# A nanobody interface with a Bacteroidota anti-sigma factor antagonist

The target, an anti-sigma factor antagonist from a Bacteroidota bacterium, has the sequence: MSFNPDLNMTYSQEQHGKVLVFRLEGSLMGDTTQQQFKETLLRLLDAGQKNFILDMSAVRNVNSSGLGSLITLFSRTRSAGGEFILAALPANVRNLLHITRLDTVFTIKESVAEALQSVQ

The starting binder, a nanobody of 120 residues, has the sequence: EVQLAESGGGLVEPGGSLRLSCAASGRTSDILRTGWGRQAPGKQRELVATIYIVGLTVYVDSVKGRFTISRDNAKNTVYLQMNSLKPEDTAVYYCNAFEIDSSGNASDSWGQGTQVTVSS

The two are predicted to dock like this:
């Protein structure tokens, strides 16, 4: 296991049919690790991947820059005709989306399973 | 902390136009969104137009097509162009900024307000 001092956010991915599920861990602060994640998704979108689910269950914290990255991914995915779904939000993140009014912008599901049903 | 200064309010006839400006100063790096709320006599304050740091705009139905929010990042200034004004648009208009810092702490800032009166 290699050491990486920039690991504020890590992720894993799993393909479910036409849907790619990313499990996020840590904090979404718009730092280098989240920037790399954003670029990875944008490359996948450019290569034809249309449907993404972000499992947010292990996300601890989010700031303005982190949310900005999610808005960009949402907008680009929807512009390409795909779906971008946030799933399993921890309570603090759910509250932040509510008070920022981003809960009316993002597609949010209570679980990954629910999100998968909505796009398959 | 962000400081907000509104200008551009006034008296206008129905069908007229006004442009509101909101200059942000102080620490602006944590701003997620800026926007405009309004409060008419006897009513609760409502956000009517918002713009997020990546350019996403959101409007309430009653102003869609008539109001346009925009931002000049070089001046840290947000504008609300209000066209086709109606008497029911009469209100004190408040600039708003919402921030989420690097620790995930949210804060909500409001300006002092500028009066808009639509009357013949």

Residues are numbered sequentially along each chain, without an antibody numbering scheme. The site on the target is largely helical, with S64, G68 and I71 in one stretch and L96, I99, T100, L102 and V105 in another. Adjoining loops supply N61, N63 and R101. The nanobody meets this surface with all three CDRs and framework residue L47.

All structures and binding effects described here are computed, and experiments would be needed to confirm them. Each design carries one or more swaps in the binder and is compared with the current lead, the best sequence up to that point.

## CDR1 and CDR3 around target S64 and I99

The first design, I31V/L32W/D101N, is predicted to bind far worse than the starting nanobody. Binder I31 and D101 only graze the target, whereas L32 rests against target S64, L67 and T100 and hydrogen-bonds to S64 through its backbone. A bulky tryptophan may not fit there, but the variant has no reliable modelled pose, and the effect cannot be assigned to one swap.

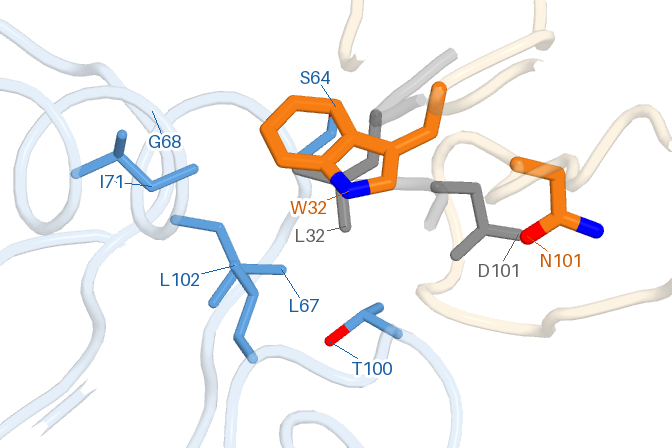
L32W and D101N near target S64, L67 and T100, with old side chains in gray, new ones in orange and target residues in blue. Throughout, dashed lines are the polar contacts of just the one model drawn; the text goes by what most predictions agree on, which may be fewer bonds.

I100L, in CDR3, is predicted to be tolerated, leaving binding about the same. Leucine keeps the isoleucine's contacts with target N63, S64 and L96, as might be expected of a side chain so similar in size and hydrophobicity. The backbone hydrogen bonds to S64 from this position and from CDR1 disappear without an evident net cost. The starting sequence remains the current lead.

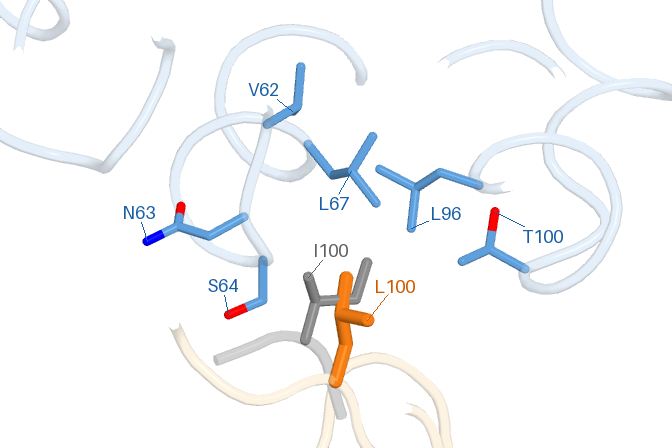
I100L beside target N63, S64 and L96.

A106Y, also in CDR3, is predicted to improve binding. Alanine scarcely reaches target L96 and I99, while the tyrosine ring lies against I99, plausibly covering exposed hydrophobic surface. Elsewhere, binder L56 gains contact with target F74 and binder S102 a backbone hydrogen bond to target N63, although CDR1 loses its bonds to S64. This design becomes the current lead.

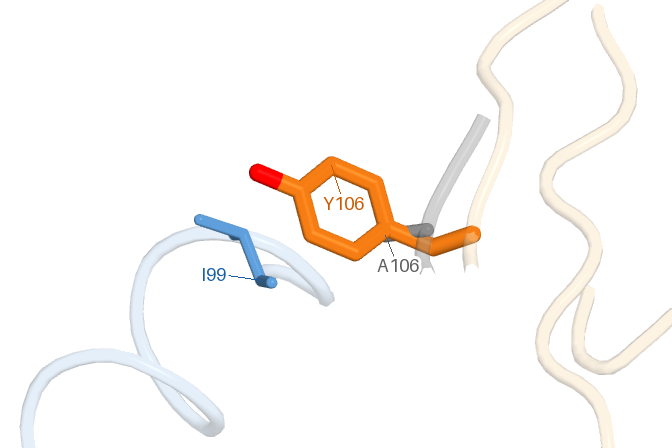
A106Y beside target I99, with the old binder laid onto the new pose.

## CDR2 and CDR3 along the hydrophobic face

The CDR2 swap L56K is predicted to be severely damaging. In the current lead, the leucine sits against target I71 and F74, and with lysine no dependable pose emerges. The likely difficulty is placing a charged group on a nonpolar patch that offers no compensating partner.

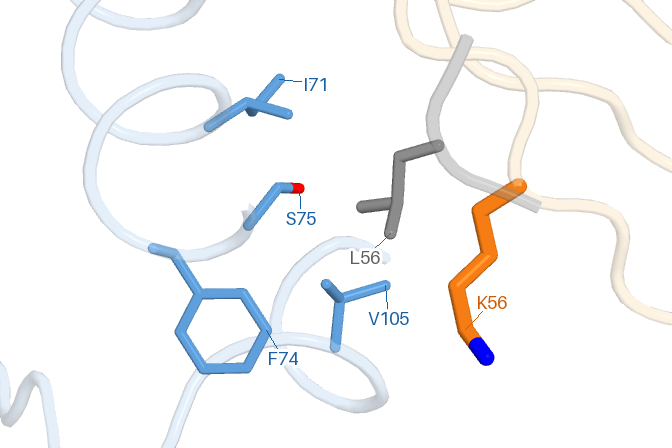
L56K near target I71, F74 and V105.

With Y106S, the nanobody is predicted to bind worse. Serine makes only glancing contact with target I99, and the L56 and S102 contacts that arrived with the tyrosine are lost. As both alanine and serine fall short of tyrosine, this position appears to need enough bulk to reach I99.

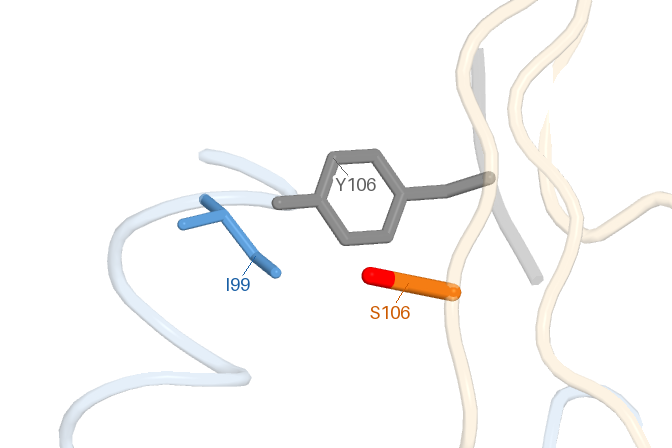
Y106S next to target I99.

I100T is predicted to diminish binding sharply. In this lead the isoleucine lightly touches target S64, L67 and L96, and threonine retains only the touch on S64. Such light contacts do not fully explain so large an effect. Threonine keeps isoleucine's branching but is smaller and more polar, so the tolerance of leucine suggests that hydrophobic bulk matters more than branching.

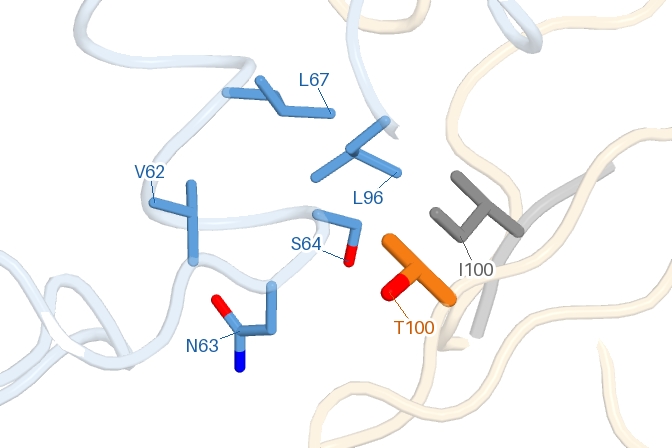
I100T among target S64, L67 and L96.

The combination I53L/L56V/D101E is predicted to impair binding. Binder positions 53 and 101 are in marginal contact both before and after the swaps, while the shorter valine at 56 keeps target I71 but loses F74. Reduced coverage of that patch is a possible cause, though the swaps are not separated here.

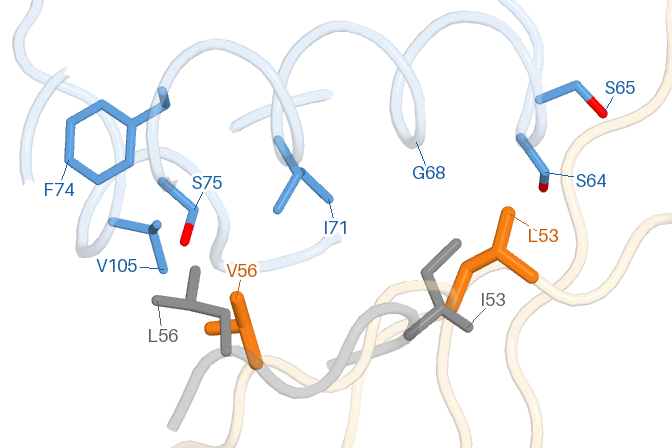
L56V and I53L near target S64, G68, I71 and F74.

On its own, L56M is predicted to bind worse than the current lead. Methionine stays against target I71 and exchanges F74 for V105. Hydrophobicity alone thus seems insufficient, and the compact, branched leucine may fit better than a flexible chain. The current lead still carries only A106Y.

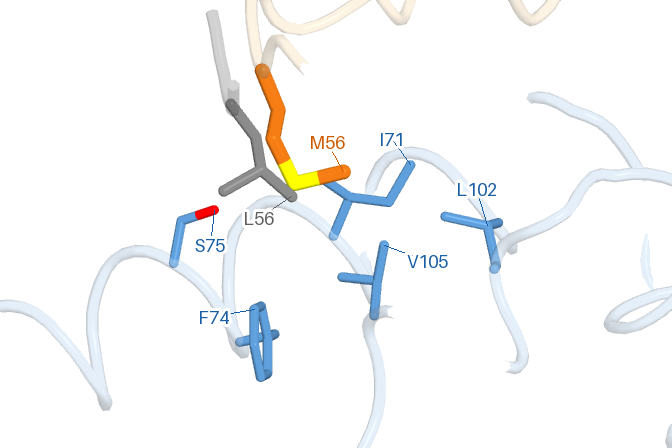
L56M beside target I71, F74 and V105.

## CDR1 and CDR2 near target S64 and R101

I53N is predicted to boost binding. The isoleucine merely brushes target G68 and I71, whereas asparagine donates a hydrogen bond to the backbone of target S64. Binder D30 and L32 also recover their backbone bonds to S64, while the contacts with F74 and N63 gained alongside Y106 lapse. A small polar group with a specific partner apparently serves better here than a loosely seated hydrophobic one. The swap joins A106Y in the current lead.

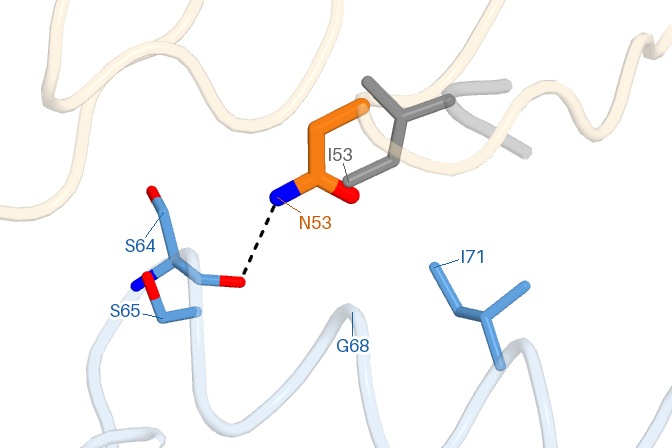
I53N near target S64, G68 and I71.

The design R33F/V58L/D108S is predicted to be advantageous. Phenylalanine preserves the contact of binder R33 with target T100, giving up a hydrogen bond to its backbone but removing a positive charge close to target R101. Leucine at 58 settles against target V105, which valine hardly reached, and position 108 has no persistent contact in either form. Binder T50 also gains a hydrogen bond to R101. Relief of charge repulsion and better packing may both contribute, but their shares are unknown. All three swaps are carried forward.

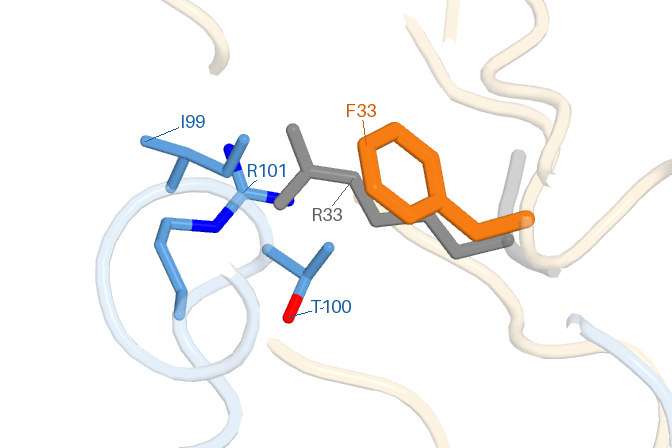
R33F beside target I99, T100 and R101.

## The core around target I71, T100 and L96

Y52R, in CDR2, is predicted to impair binding greatly. The tyrosine lies against target I71 and L102 and hydrogen-bonds to the backbone of T100, using both the nonpolar and polar sides of its chemistry. The arginine variant cannot be placed with confidence. It presumably loses the ring's fit and brings a charge into hydrophobic surroundings.

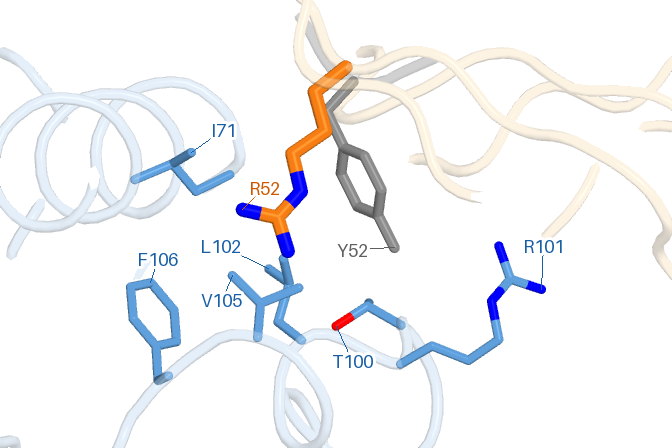
Y52R near target I71, T100, R101 and L102, with the variant laid onto the earlier design's pose.

A large loss of binding is predicted for L32H/Y52D/E99S. The design replaces the leucine that meets target S64, L67 and T100 with a more polar ring, and the tyrosine with a short acid. Binder E99 has only a faint contact with S64 to lose. No credible pose results, and either of the first two swaps could be responsible.

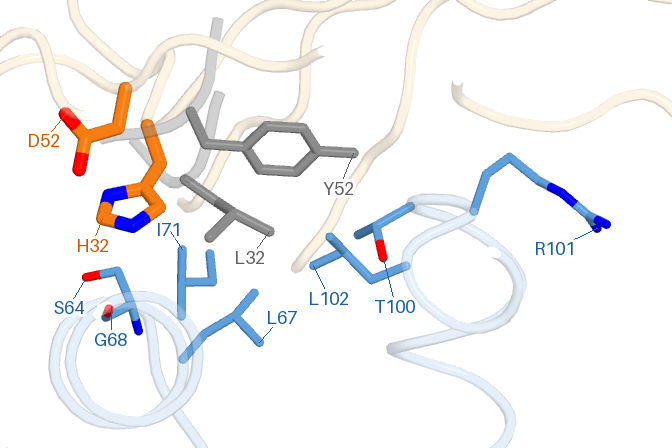
L32H and Y52D near target S64, L67, I71, T100 and L102.

The I100Y variant is predicted to bind much worse. Tyrosine still contacts target N63, S64 and L96, and even adds a hydrogen bond to the backbone of V62. However, the backbone bonds to S64 from binder positions 100, 30 and 32 all vanish. Since I100L loses similar bonds without penalty, they cannot be the whole explanation. Taken with the leucine and threonine results, this suggests a space suited to a medium-sized aliphatic side chain.

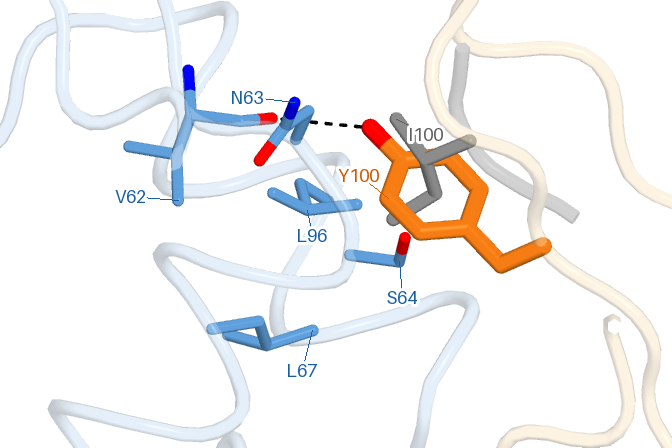
I100Y among target V62, N63, S64 and L96.

L32V/Y52E/L58Y is predicted to be highly damaging. It shortens the CDR1 leucine, puts an acid in place of the ring against target I71 and L102, and enlarges the residue facing target V105. The modelled pose is again unreliable. Every design with a charge at binder position 52 fares badly, although only Y52R isolates that position.

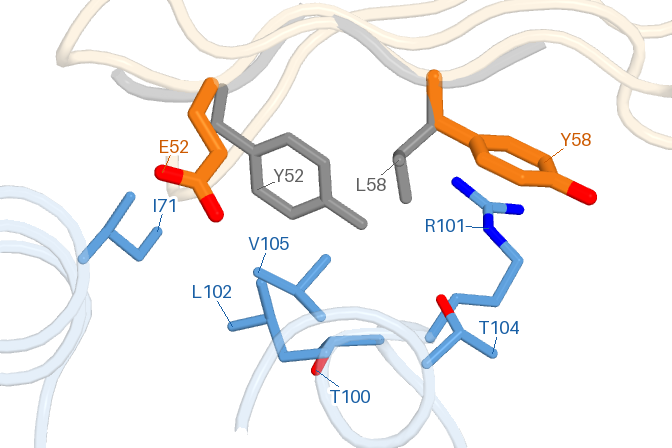
Y52E and L58Y near target I71, T100, L102 and V105, with the variant laid onto the earlier design's pose.

## The margins near target N63, V105 and R101

The CDR3 swap S102T is predicted to leave binding essentially unchanged. Serine skims target L7, M29, N61 and N63, and threonine skims M29 and N63. The added methyl group seems to find little to gain or disturb at this edge, and the current lead keeps its serine.

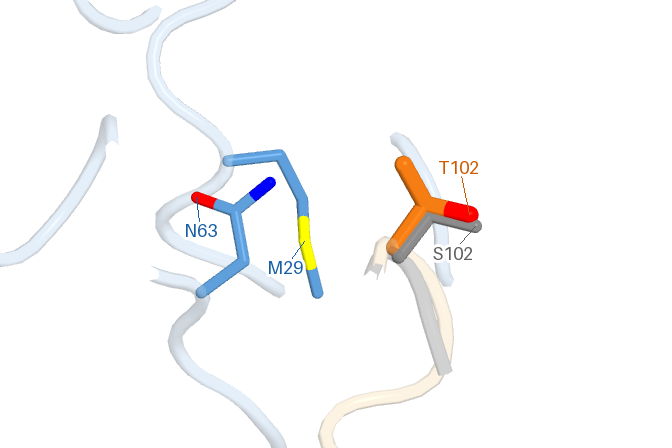
S102T near target M29 and N63.

L58A is predicted to diminish binding. Alanine loses the leucine's contact with target V105, and the hydrogen bonds from binder T50 to target R101 and from binder S103 to target N61 also disappear. This supports a role for L58, probably through its reach, without showing how much of the earlier gain came from V58L.

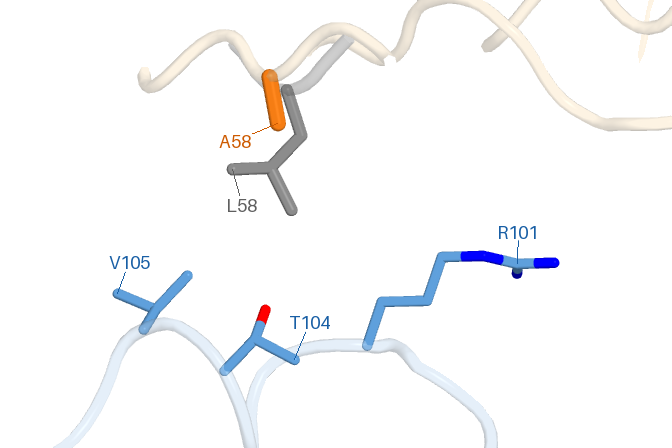
L58A near target R101, T104 and V105.

For T50E, the prediction is worse binding. An acid might seem a natural partner for target R101, yet the glutamate only grazes T100 and R101, and the threonine's hydrogen bond is lost, as is the bond from binder S103 to target N61. The longer side chain may be unable to adopt the geometry needed for a salt bridge. T50 is retained.

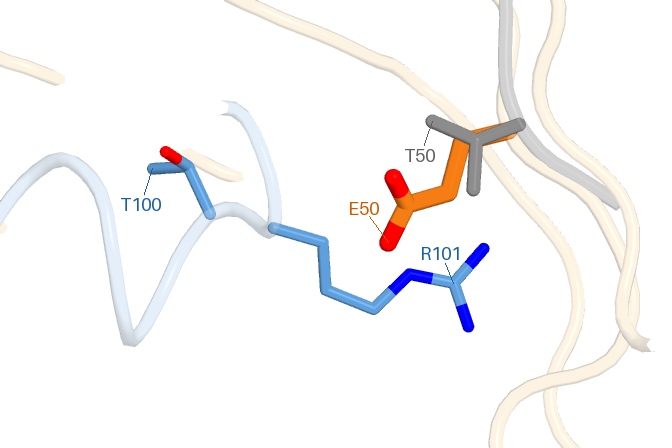
T50E beside target T100 and R101.

## The assembled interface

The best design overall carries R33F/I53N/V58L/A106Y/D108S. It has a confidently modelled interface and is predicted to bind far better than the starting nanobody.

Its sequence is: EVQLAESGGGLVEPGGSLRLSCAASGRTSDILFTGWGRQAPGKQRELVATIYNVGLTLYVDSVKGRFTISRDNAKNTVYLQMNSLKPEDTAVYYCNAFEIDSSGNYSSSWGQGTQVTVSS

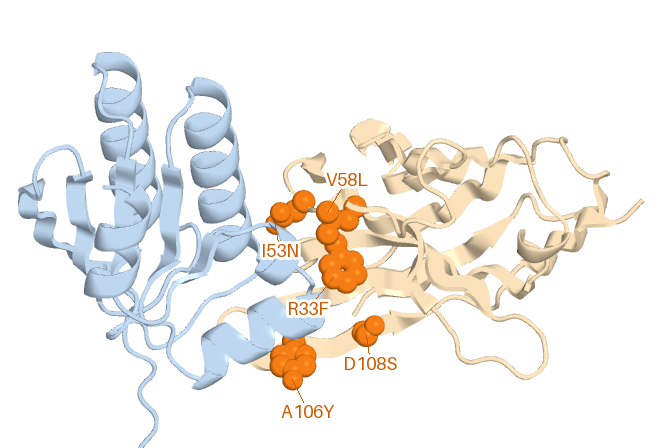
The final complex, with the target in pale blue, the binder in pale orange and side chains that differ from the start as orange spheres.

The predictions favor a binder that covers the target's hydrophobic helical face with closely fitting side chains. In CDR2, this means tyrosine at 52 against target I71 and L102, leucine at 56 against I71 and V105, and leucine at 58 reaching V105. In CDR3, it means isoleucine or leucine at 100 beside target L96, and a large ring such as tyrosine at 106 over I99. Binder L32 and F33 meet target T100, although neither is tested alone, and the unvaried V54 and F98 complete the surface.

Polar groups are favored where they have a well-placed partner. Binder N53 bonds to target S64, as do the backbones of D30, L32 and I100, while binder Y52 bonds to the backbone of target T100 and binder T50 to target R101. Binder position 102 accepts serine or threonine. The predictions argue against charges at binder positions 52 and 56, small residues at 58 and 106, threonine or tyrosine at 100, and glutamate at 50. A positive charge at 33, close to target R101, may also be best avoided.